User: My target is a DUF3592 domain-containing protein from Acidobacteriota: MNILNYFRRKKVDDQATQRARLLAGGRITEGRIIDITTDANGALTNIFYTYQAGGVDYESSQMLDTEQQQRLTNFVLGTTVTVRFDPRQPGNSIVV

The starting binder is a nanobody: EVQLVESGGGLVQAGGSLRLSCVASGIITDNLILAWYRQPPGNERDWVATIYNDDTNYADSVKGRFTVSRDNAKNTLYLQMNSLEPEDTATYYCWDAFRKIWGQGTLVTVSS

Backbone model:
């Protein structure tokens, strides 16, 4: 494993840890899918969503993970999603 | 450029059934995310149903009453609507997520 691949793997592991923290302990709100992207074969890759926290509107995005890819029909334009966010930094969020 | 054309809408009594069709001028395949939306009079366009491969998903308000399906050989997406209620009154649109295109819509009116 070269040094660049080591740092890329470590960054991915940190993001997975942060996702796990928000899944376990993040505050819950309802969000809505406002846009999506697909790959060249038509499969959904990224979701763009809005949510409200503390009376403030937020917009964010994420790439779907492997588990979410298995249920991607939950994430099309206009669908309601569960959002977990960090109450100290509400722009830091994930879609469940 | 691909176009989507919905048909099959009309006036139906509550409790009745309709089958909507959405014909694409281009090829559709299992790997495309295809969906139905509806816009009730005076309201926003709402998601109804999605199909991707063998997976389907439905809005809570239509689960158990509506079925989405497709026939790739005919480039057609279907929405079977059973046990219709007056609240199902809307213009129904099909949507292709890959091409990001909408059909022109077909009006469904459900009378009480």
């Amino acid at each position: 494993m070269n040094i660049l691949n080591y740092f890329r793997r470590k960054k991915v592991d940190d993001q997975a840890t942060q996702r796990a923290r928000l899944l376990a302990g993040g505050r819950i709100t309802e969000g809505r899918i406002i846009d999506i992207t697909t790959d060249a074969n038509g499969a959904l890759t990224n979701i763009f969503y809005t949510y409200q926290a503390g009376g403030v509107d937020y917009e964010s995005s994420q790439m779907l993970d492997t588990e979410q890819q298995q249920r991607l029909t939950n994430f099309v334009l206009g669908t309601t999603v569960t959002v977990r966010f960090d109450p100290r930094q509400p722009g830091n969020s994930i879609v469940v | 450029e691909v176009q989507l054309v919905e048909s099959g809408g009309g006036l139906v009594q509550a409790g009745g059934s309709l089958r909507l069709s959405c014909v694409a001028s281009g090829i559709i395949t299992d790997n495309l995310i295809l969906a139905w939306y509806r816009q009730p009079p005076g309201n926003e366009r709402d998601w109804v149903a999605t199909i991707y491969n063998d997976d389907t998903n439905y809005a809570d308000s239509v689960k158990g009453r509506f079925t989405v399906s497709r026939d790739n050989a005919k480039n057609t997406l279907y929405l079977q609507m059973n046990s219709l209620e007056p609240e199902d009154t809307a213009t129904y649109y099909c949507w292709d997520a890959f091409r990001k295109i909408w059909g022109q819509g077909t009006l469904v009116t459900v009378s009480s």

How does it sit on the target?

Advisor: All structures and outcomes here are computed predictions for the interface, not measurements. Numbering is sequential along each chain.

The binder's Ile33, Tyr37, Trp47, Thr50, Tyr52, Trp95 and Trp102 cover a hydrophobic target surface that includes Leu44, Leu72, Val76 and Leu77. CDR2 meets the target's helical Thr73 and Asn74, while binder Glu44 and Lys100 form salt bridges with target Arg32 and Asp35, respectively.

User: The first round makes N31H and N57Y in the binder. Asn31 in CDR1 grazes target Asn41 and Gly42, and Asn57 in CDR2 hydrogen-bonds to target Asn74 and the Thr73 backbone. What happens?

Advisor: Predicted binding is greatly reduced, and no reliable pose emerges. Losing Asn57's hydrogen bonds is a plausible cause, though either substitution could be responsible.

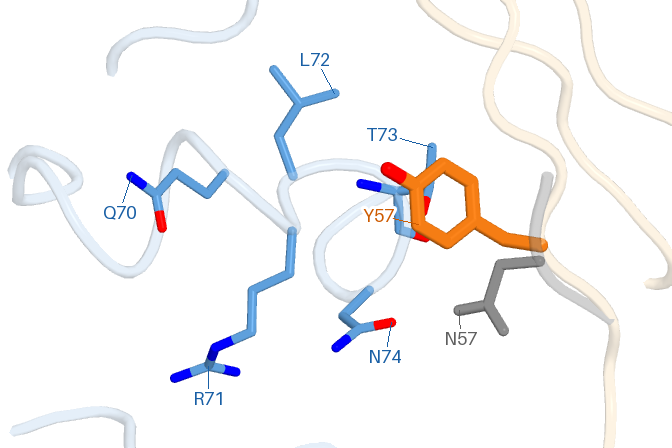
N57Y laid onto the earlier pose, with the old side chain gray, the new one orange and target residues Gln70 to Asn74 blue. The close-ups each come from a single predicted structure, whose polar contacts are dashed; the text goes by what most predictions agree on, which may be fewer bonds.

User: What about I33N? Ile33 in CDR1 rests against target Leu44 and Leu72.

Advisor: This variant ranks far lower. It cannot be placed with confidence, probably because a polar amide is a poor partner for leucines.

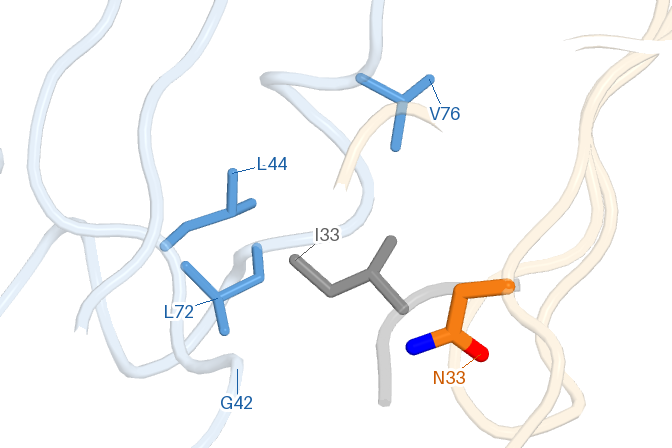
I33N beside target Leu44, Leu72 and Val76.

User: Next come D55T and K100R. Asp55 in CDR2 touches target Thr73, while Lys100 in CDR3 pairs with target Asp35 and hydrogen-bonds to the Ile36 backbone.

Advisor: The pair is predicted to impair binding. Thr55 and Arg100 make the same contacts as their predecessors, which leaves the loss unexplained.

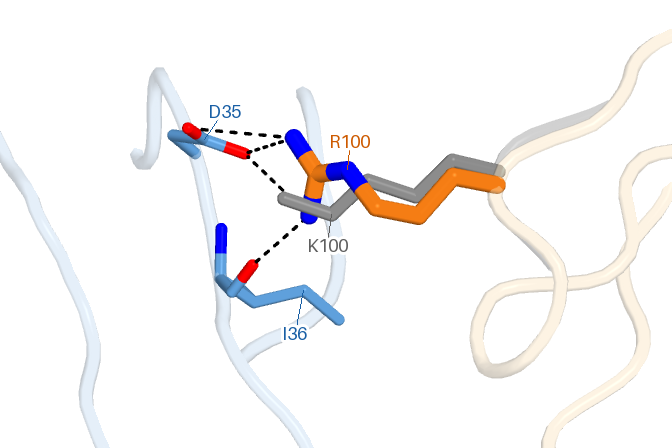
K100R with target Asp35 and Ile36.

User: And F98M? Phe98 in CDR3 lies against target Ala40 and Gly42.

Advisor: The variant is predicted to bind more weakly. Met98 keeps Gly42 but loses Ala40, suggesting that a slender chain covers this loop less well than a ring. The starting design is still the current lead.

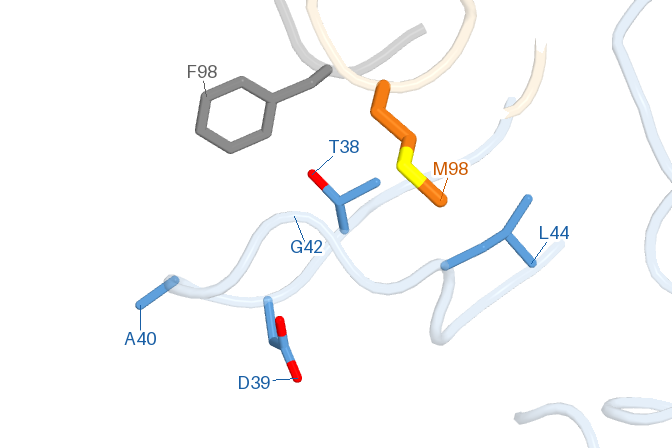
F98M near target Ala40, Gly42 and Leu44.

User: How do Y52H and N57M fare in CDR2? Tyr52 contacts target Leu72, and Asn57 hydrogen-bonds to target Thr73 and Asn74.

Advisor: They bring a large predicted loss, with no dependable pose. Methionine cannot reproduce the amide's hydrogen bonds, and histidine offers leucine a smaller, more polar ring, so both may contribute.

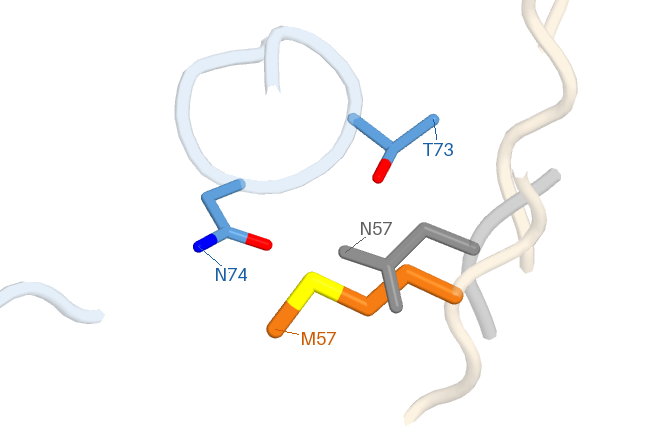
N57M with target Thr73 and Asn74.

User: What does I33F do, replacing the isoleucine against target Leu44 and Leu72?

Advisor: It is predicted to bind more tightly and becomes the current lead. Phe33 keeps both leucines and also reaches target Val76, so the larger ring probably fills this hydrophobic patch better.

Elsewhere, binder Trp47 gains target Gly78, binder Trp95 loses target Ile36, and binder Phe98 trades target Ala40 and Gly42 for Leu44.

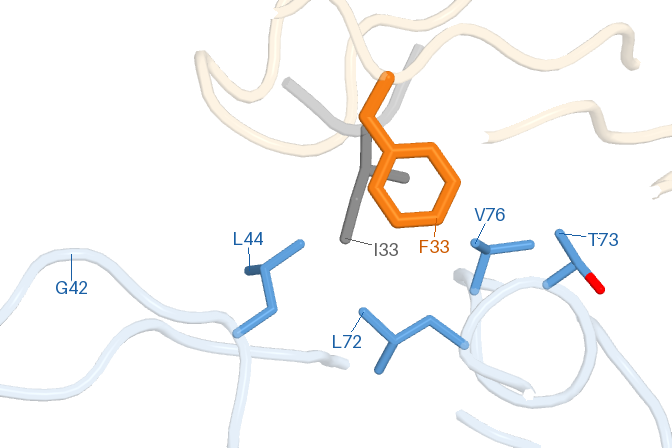
I33F among target Leu44, Leu72 and Val76.

User: On that lead, Asp55 both touches and hydrogen-bonds to target Thr73. What about D55T alone?

Advisor: Predicted binding is sharply reduced. Thr55 still touches Thr73, but the hydrogen bond disappears, which may account for part of the drop. Binder Trp47 also loses target Gly78, and binder Trp102 loses target Leu77.

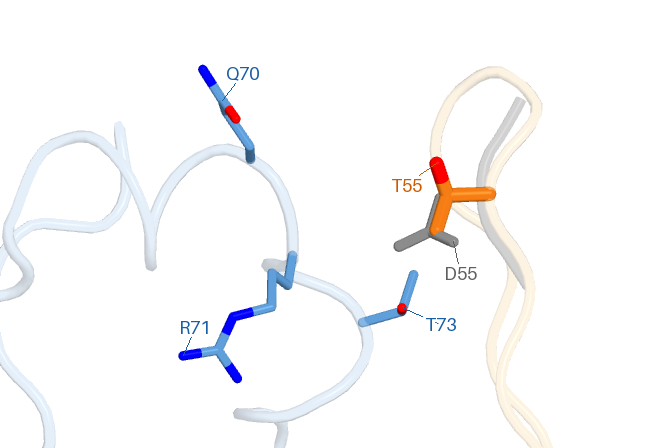
D55T near target Gln70, Arg71 and Thr73.

User: And D55N, replacing that same partner of target Thr73?

Advisor: It ranks lower than the current lead. Asn55 leaves Thr73 and hydrogen-bonds to the backbone of target Gln70, while binder Trp47 loses target Gly78. The new bond apparently does not make up for those losses.

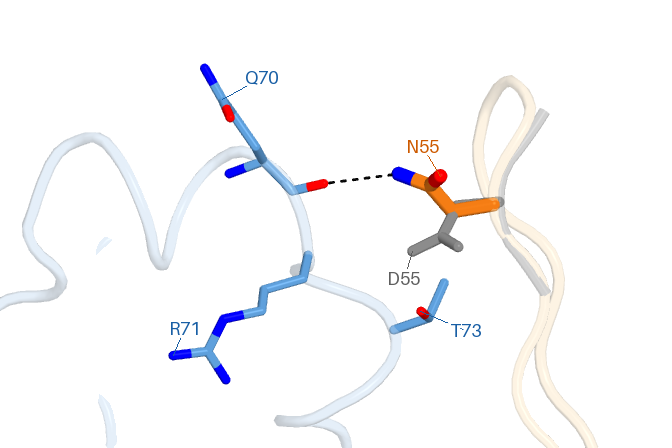
D55N with target Gln70, Arg71 and Thr73.

User: What about K100R alone? Lys100 holds target Asp35 and the Ile36 backbone.

Advisor: It is predicted to impair binding severely. Arg100 retains the salt bridge and hydrogen bond, and binder Phe33 even gains target Thr73, so the contacts do not explain it. The bulkier charged group may fit this strand less well.

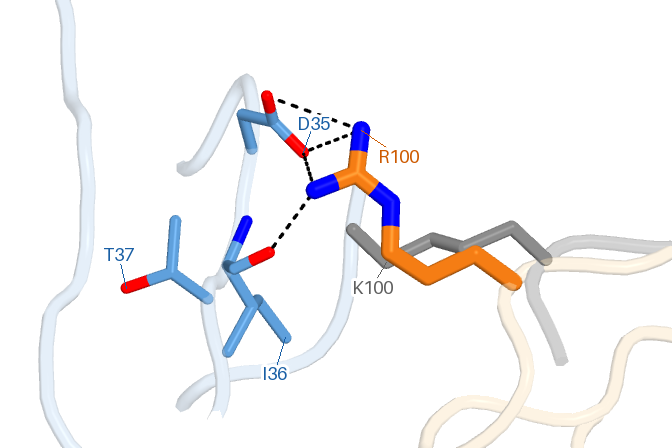
K100R beside target Asp35, Ile36 and Thr37.

User: This round combines W95Y and F98R in CDR3. Trp95 sits against target Leu77, and Phe98 against target Leu44.

Advisor: Predicted binding is improved, and both substitutions join I33F in the current lead. Tyr95 keeps Leu77, while Arg98 keeps Leu44 and adds a hydrogen bond to the backbone of target Gly42. Binder Trp47 loses target Gly78.

Arginine may suit this loop because its stem can lie along leucine while its tip reaches the backbone, but neither substitution can be credited separately.

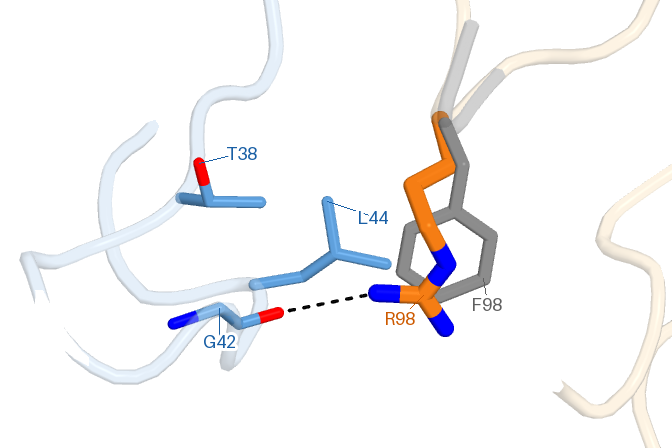
F98R with target Thr38, Gly42 and Leu44.

User: What of A97Y? Ala97 in CDR3 only brushes target Ile36 and Val76.

Advisor: The result is a predicted loss. Tyr97 settles against both residues, binder Phe33 gains target Ile36 and Thr38, and binder Asn31 hydrogen-bonds to the backbone of target Asn41. However, binder Arg98 loses target Gly42 and Leu44, suggesting that the added bulk displaces a more useful neighbor.

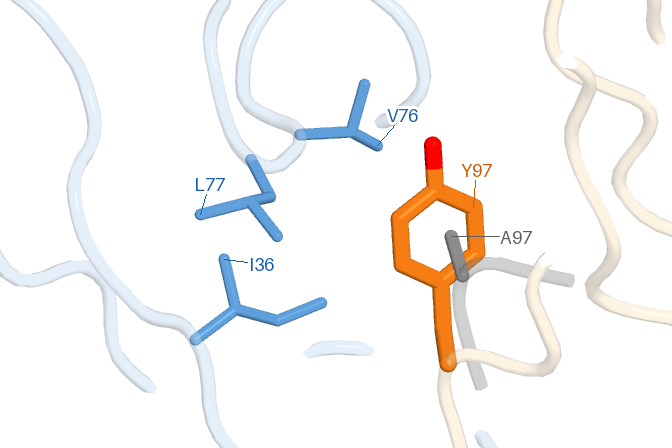
A97Y among target Ile36, Val76 and Leu77.

User: How about I51M with T56S? Both original CDR2 residues make only glancing contact with target Thr73.

Advisor: Predicted binding is essentially unchanged, and the current lead stays. Met51 and Ser56 are just as peripheral, which probably explains the tolerance.

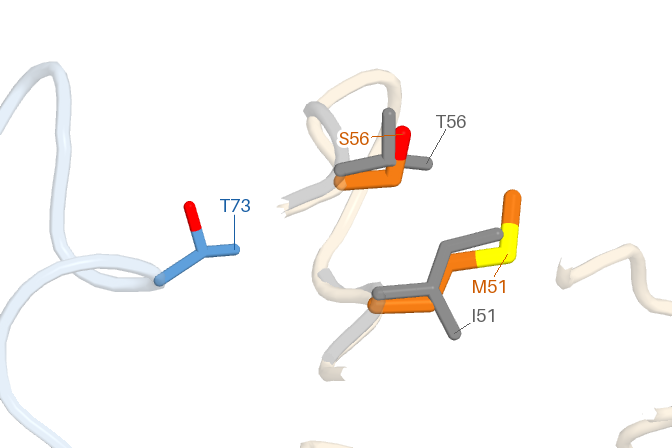
I51M and T56S with target Thr73.

User: And Y52F, where the tyrosine leans on target Leu72?

Advisor: It ranks about the same and is not carried forward. Phe52 keeps the Leu72 contact, so the hydroxyl seems to add little.

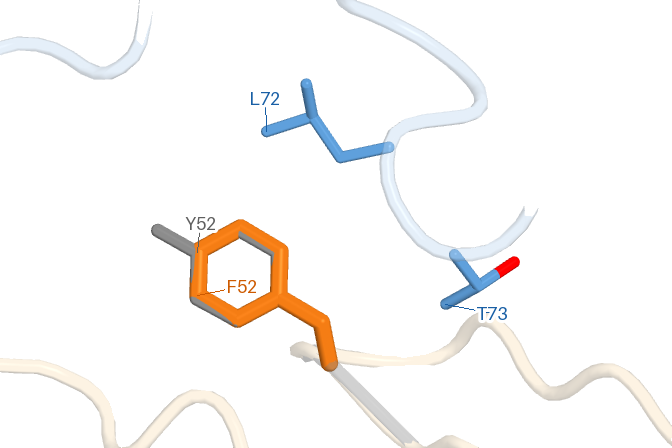
Y52F beside target Leu72 and Thr73.

User: What does A97Q do, replacing the alanine that skims target Ile36 and Val76?

Advisor: The variant is predicted to bind far more weakly, and its placement is uncertain. Together with the tyrosine result, this suggests limited room here, with a polar amide especially unwelcome among hydrophobic neighbors.

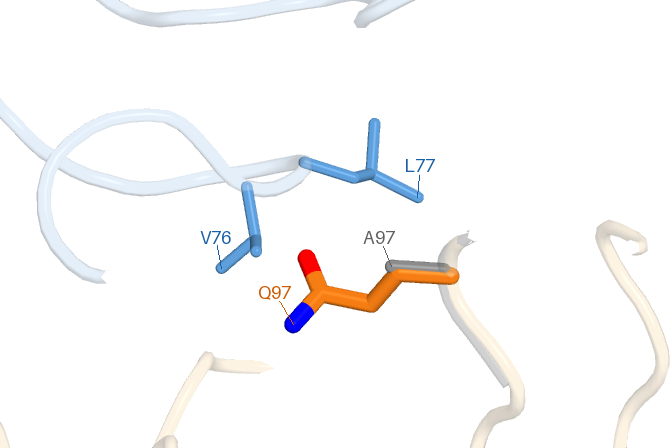
A97Q laid onto the earlier pose, near target Val76 and Leu77.

User: Next are F33Q and D55Y. Phe33 covers target Leu44, Leu72 and Val76, and Asp55 hydrogen-bonds to target Thr73.

Advisor: The pair ranks far lower, and the pose shifts. Gln33 leaves Leu44 and Leu72, touching target Ile36 and Val76 and bonding to the Leu77 backbone. Tyr55 lies against target Thr73 and Val76 without the hydrogen bond.

Binder Tyr37 loses its hold on target Leu77, which binder Thr50 takes up, and binder Trp47 trades target Val76 for Gly78. Removing a hydrophobic anchor and a polar one together probably unsettles the interface.

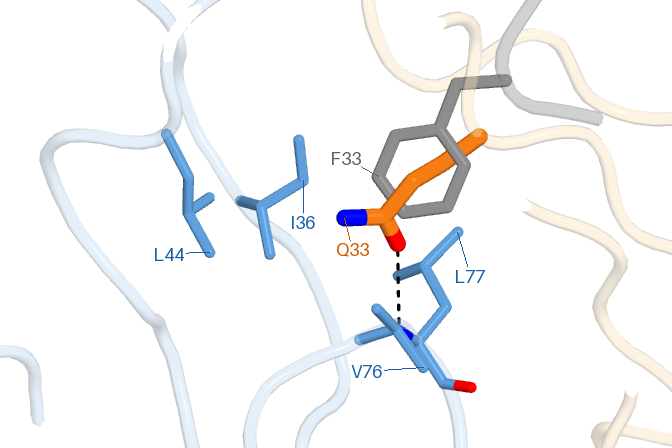
F33Q with the old binder laid onto the new pose, near target Ile36, Leu44, Val76 and Leu77.

User: What about T50D with R98K? Thr50 in CDR2 touches target Thr73 and Val76, while Arg98 engages target Leu44 and the Gly42 backbone.

Advisor: There is a large predicted loss, and no trustworthy pose. Asp50 may bury a charge beside Val76, and Lys98 may not reproduce arginine's backbone bond, but their effects cannot be separated.

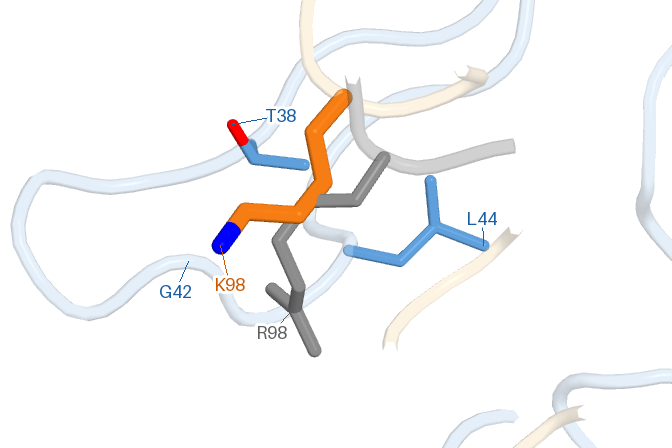
R98K near target Thr38, Gly42 and Leu44.

User: Which design ranks highest overall?

Advisor: The one carrying I33F, W95Y and F98R. It is predicted to bind far more tightly than the start, with a confidently modelled interface.

Its sequence is: EVQLVESGGGLVQAGGSLRLSCVASGIITDNLFLAWYRQPPGNERDWVATIYNDDTNYADSVKGRFTVSRDNAKNTLYLQMNSLEPEDTATYYCYDARRKIWGQGTLVTVSS

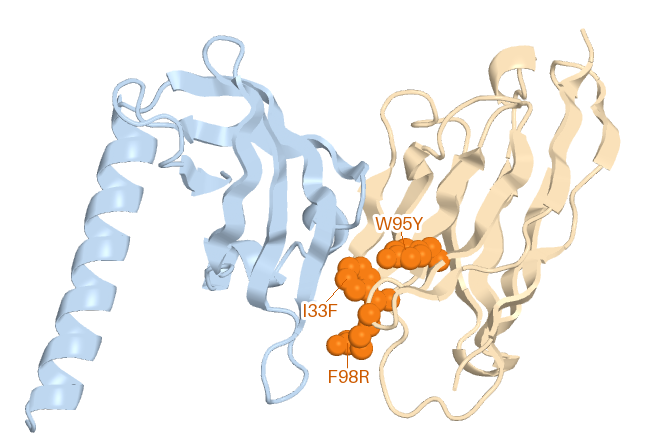
The final complex, with the target pale blue, the binder pale orange and the side chains that differ from the start as orange spheres.

User: What does this target want from a binder?

Advisor: The predictions favor hydrophobic cover over target Leu44, Leu72, Val76 and Leu77. On the binder, that means phenylalanine at 33 and either tyrosine or phenylalanine at 52, supported by Tyr37, Trp47, Thr50 and Tyr95.

Around that core, they favor specific polar partners: binder Asp55 and Asn57 for the target helix at Thr73 and Asn74, Lys100 for target Asp35 and the Ile36 backbone, and Arg98, introduced alongside Tyr95, for the target's Gly42 backbone.

They argue against polar residues at binder position 33, bulk at 97, and even conservative replacements of Asp55 or Lys100. Replacing Asn57 or putting a charge at 50 also looks unfavorable, although that evidence comes only from paired substitutions.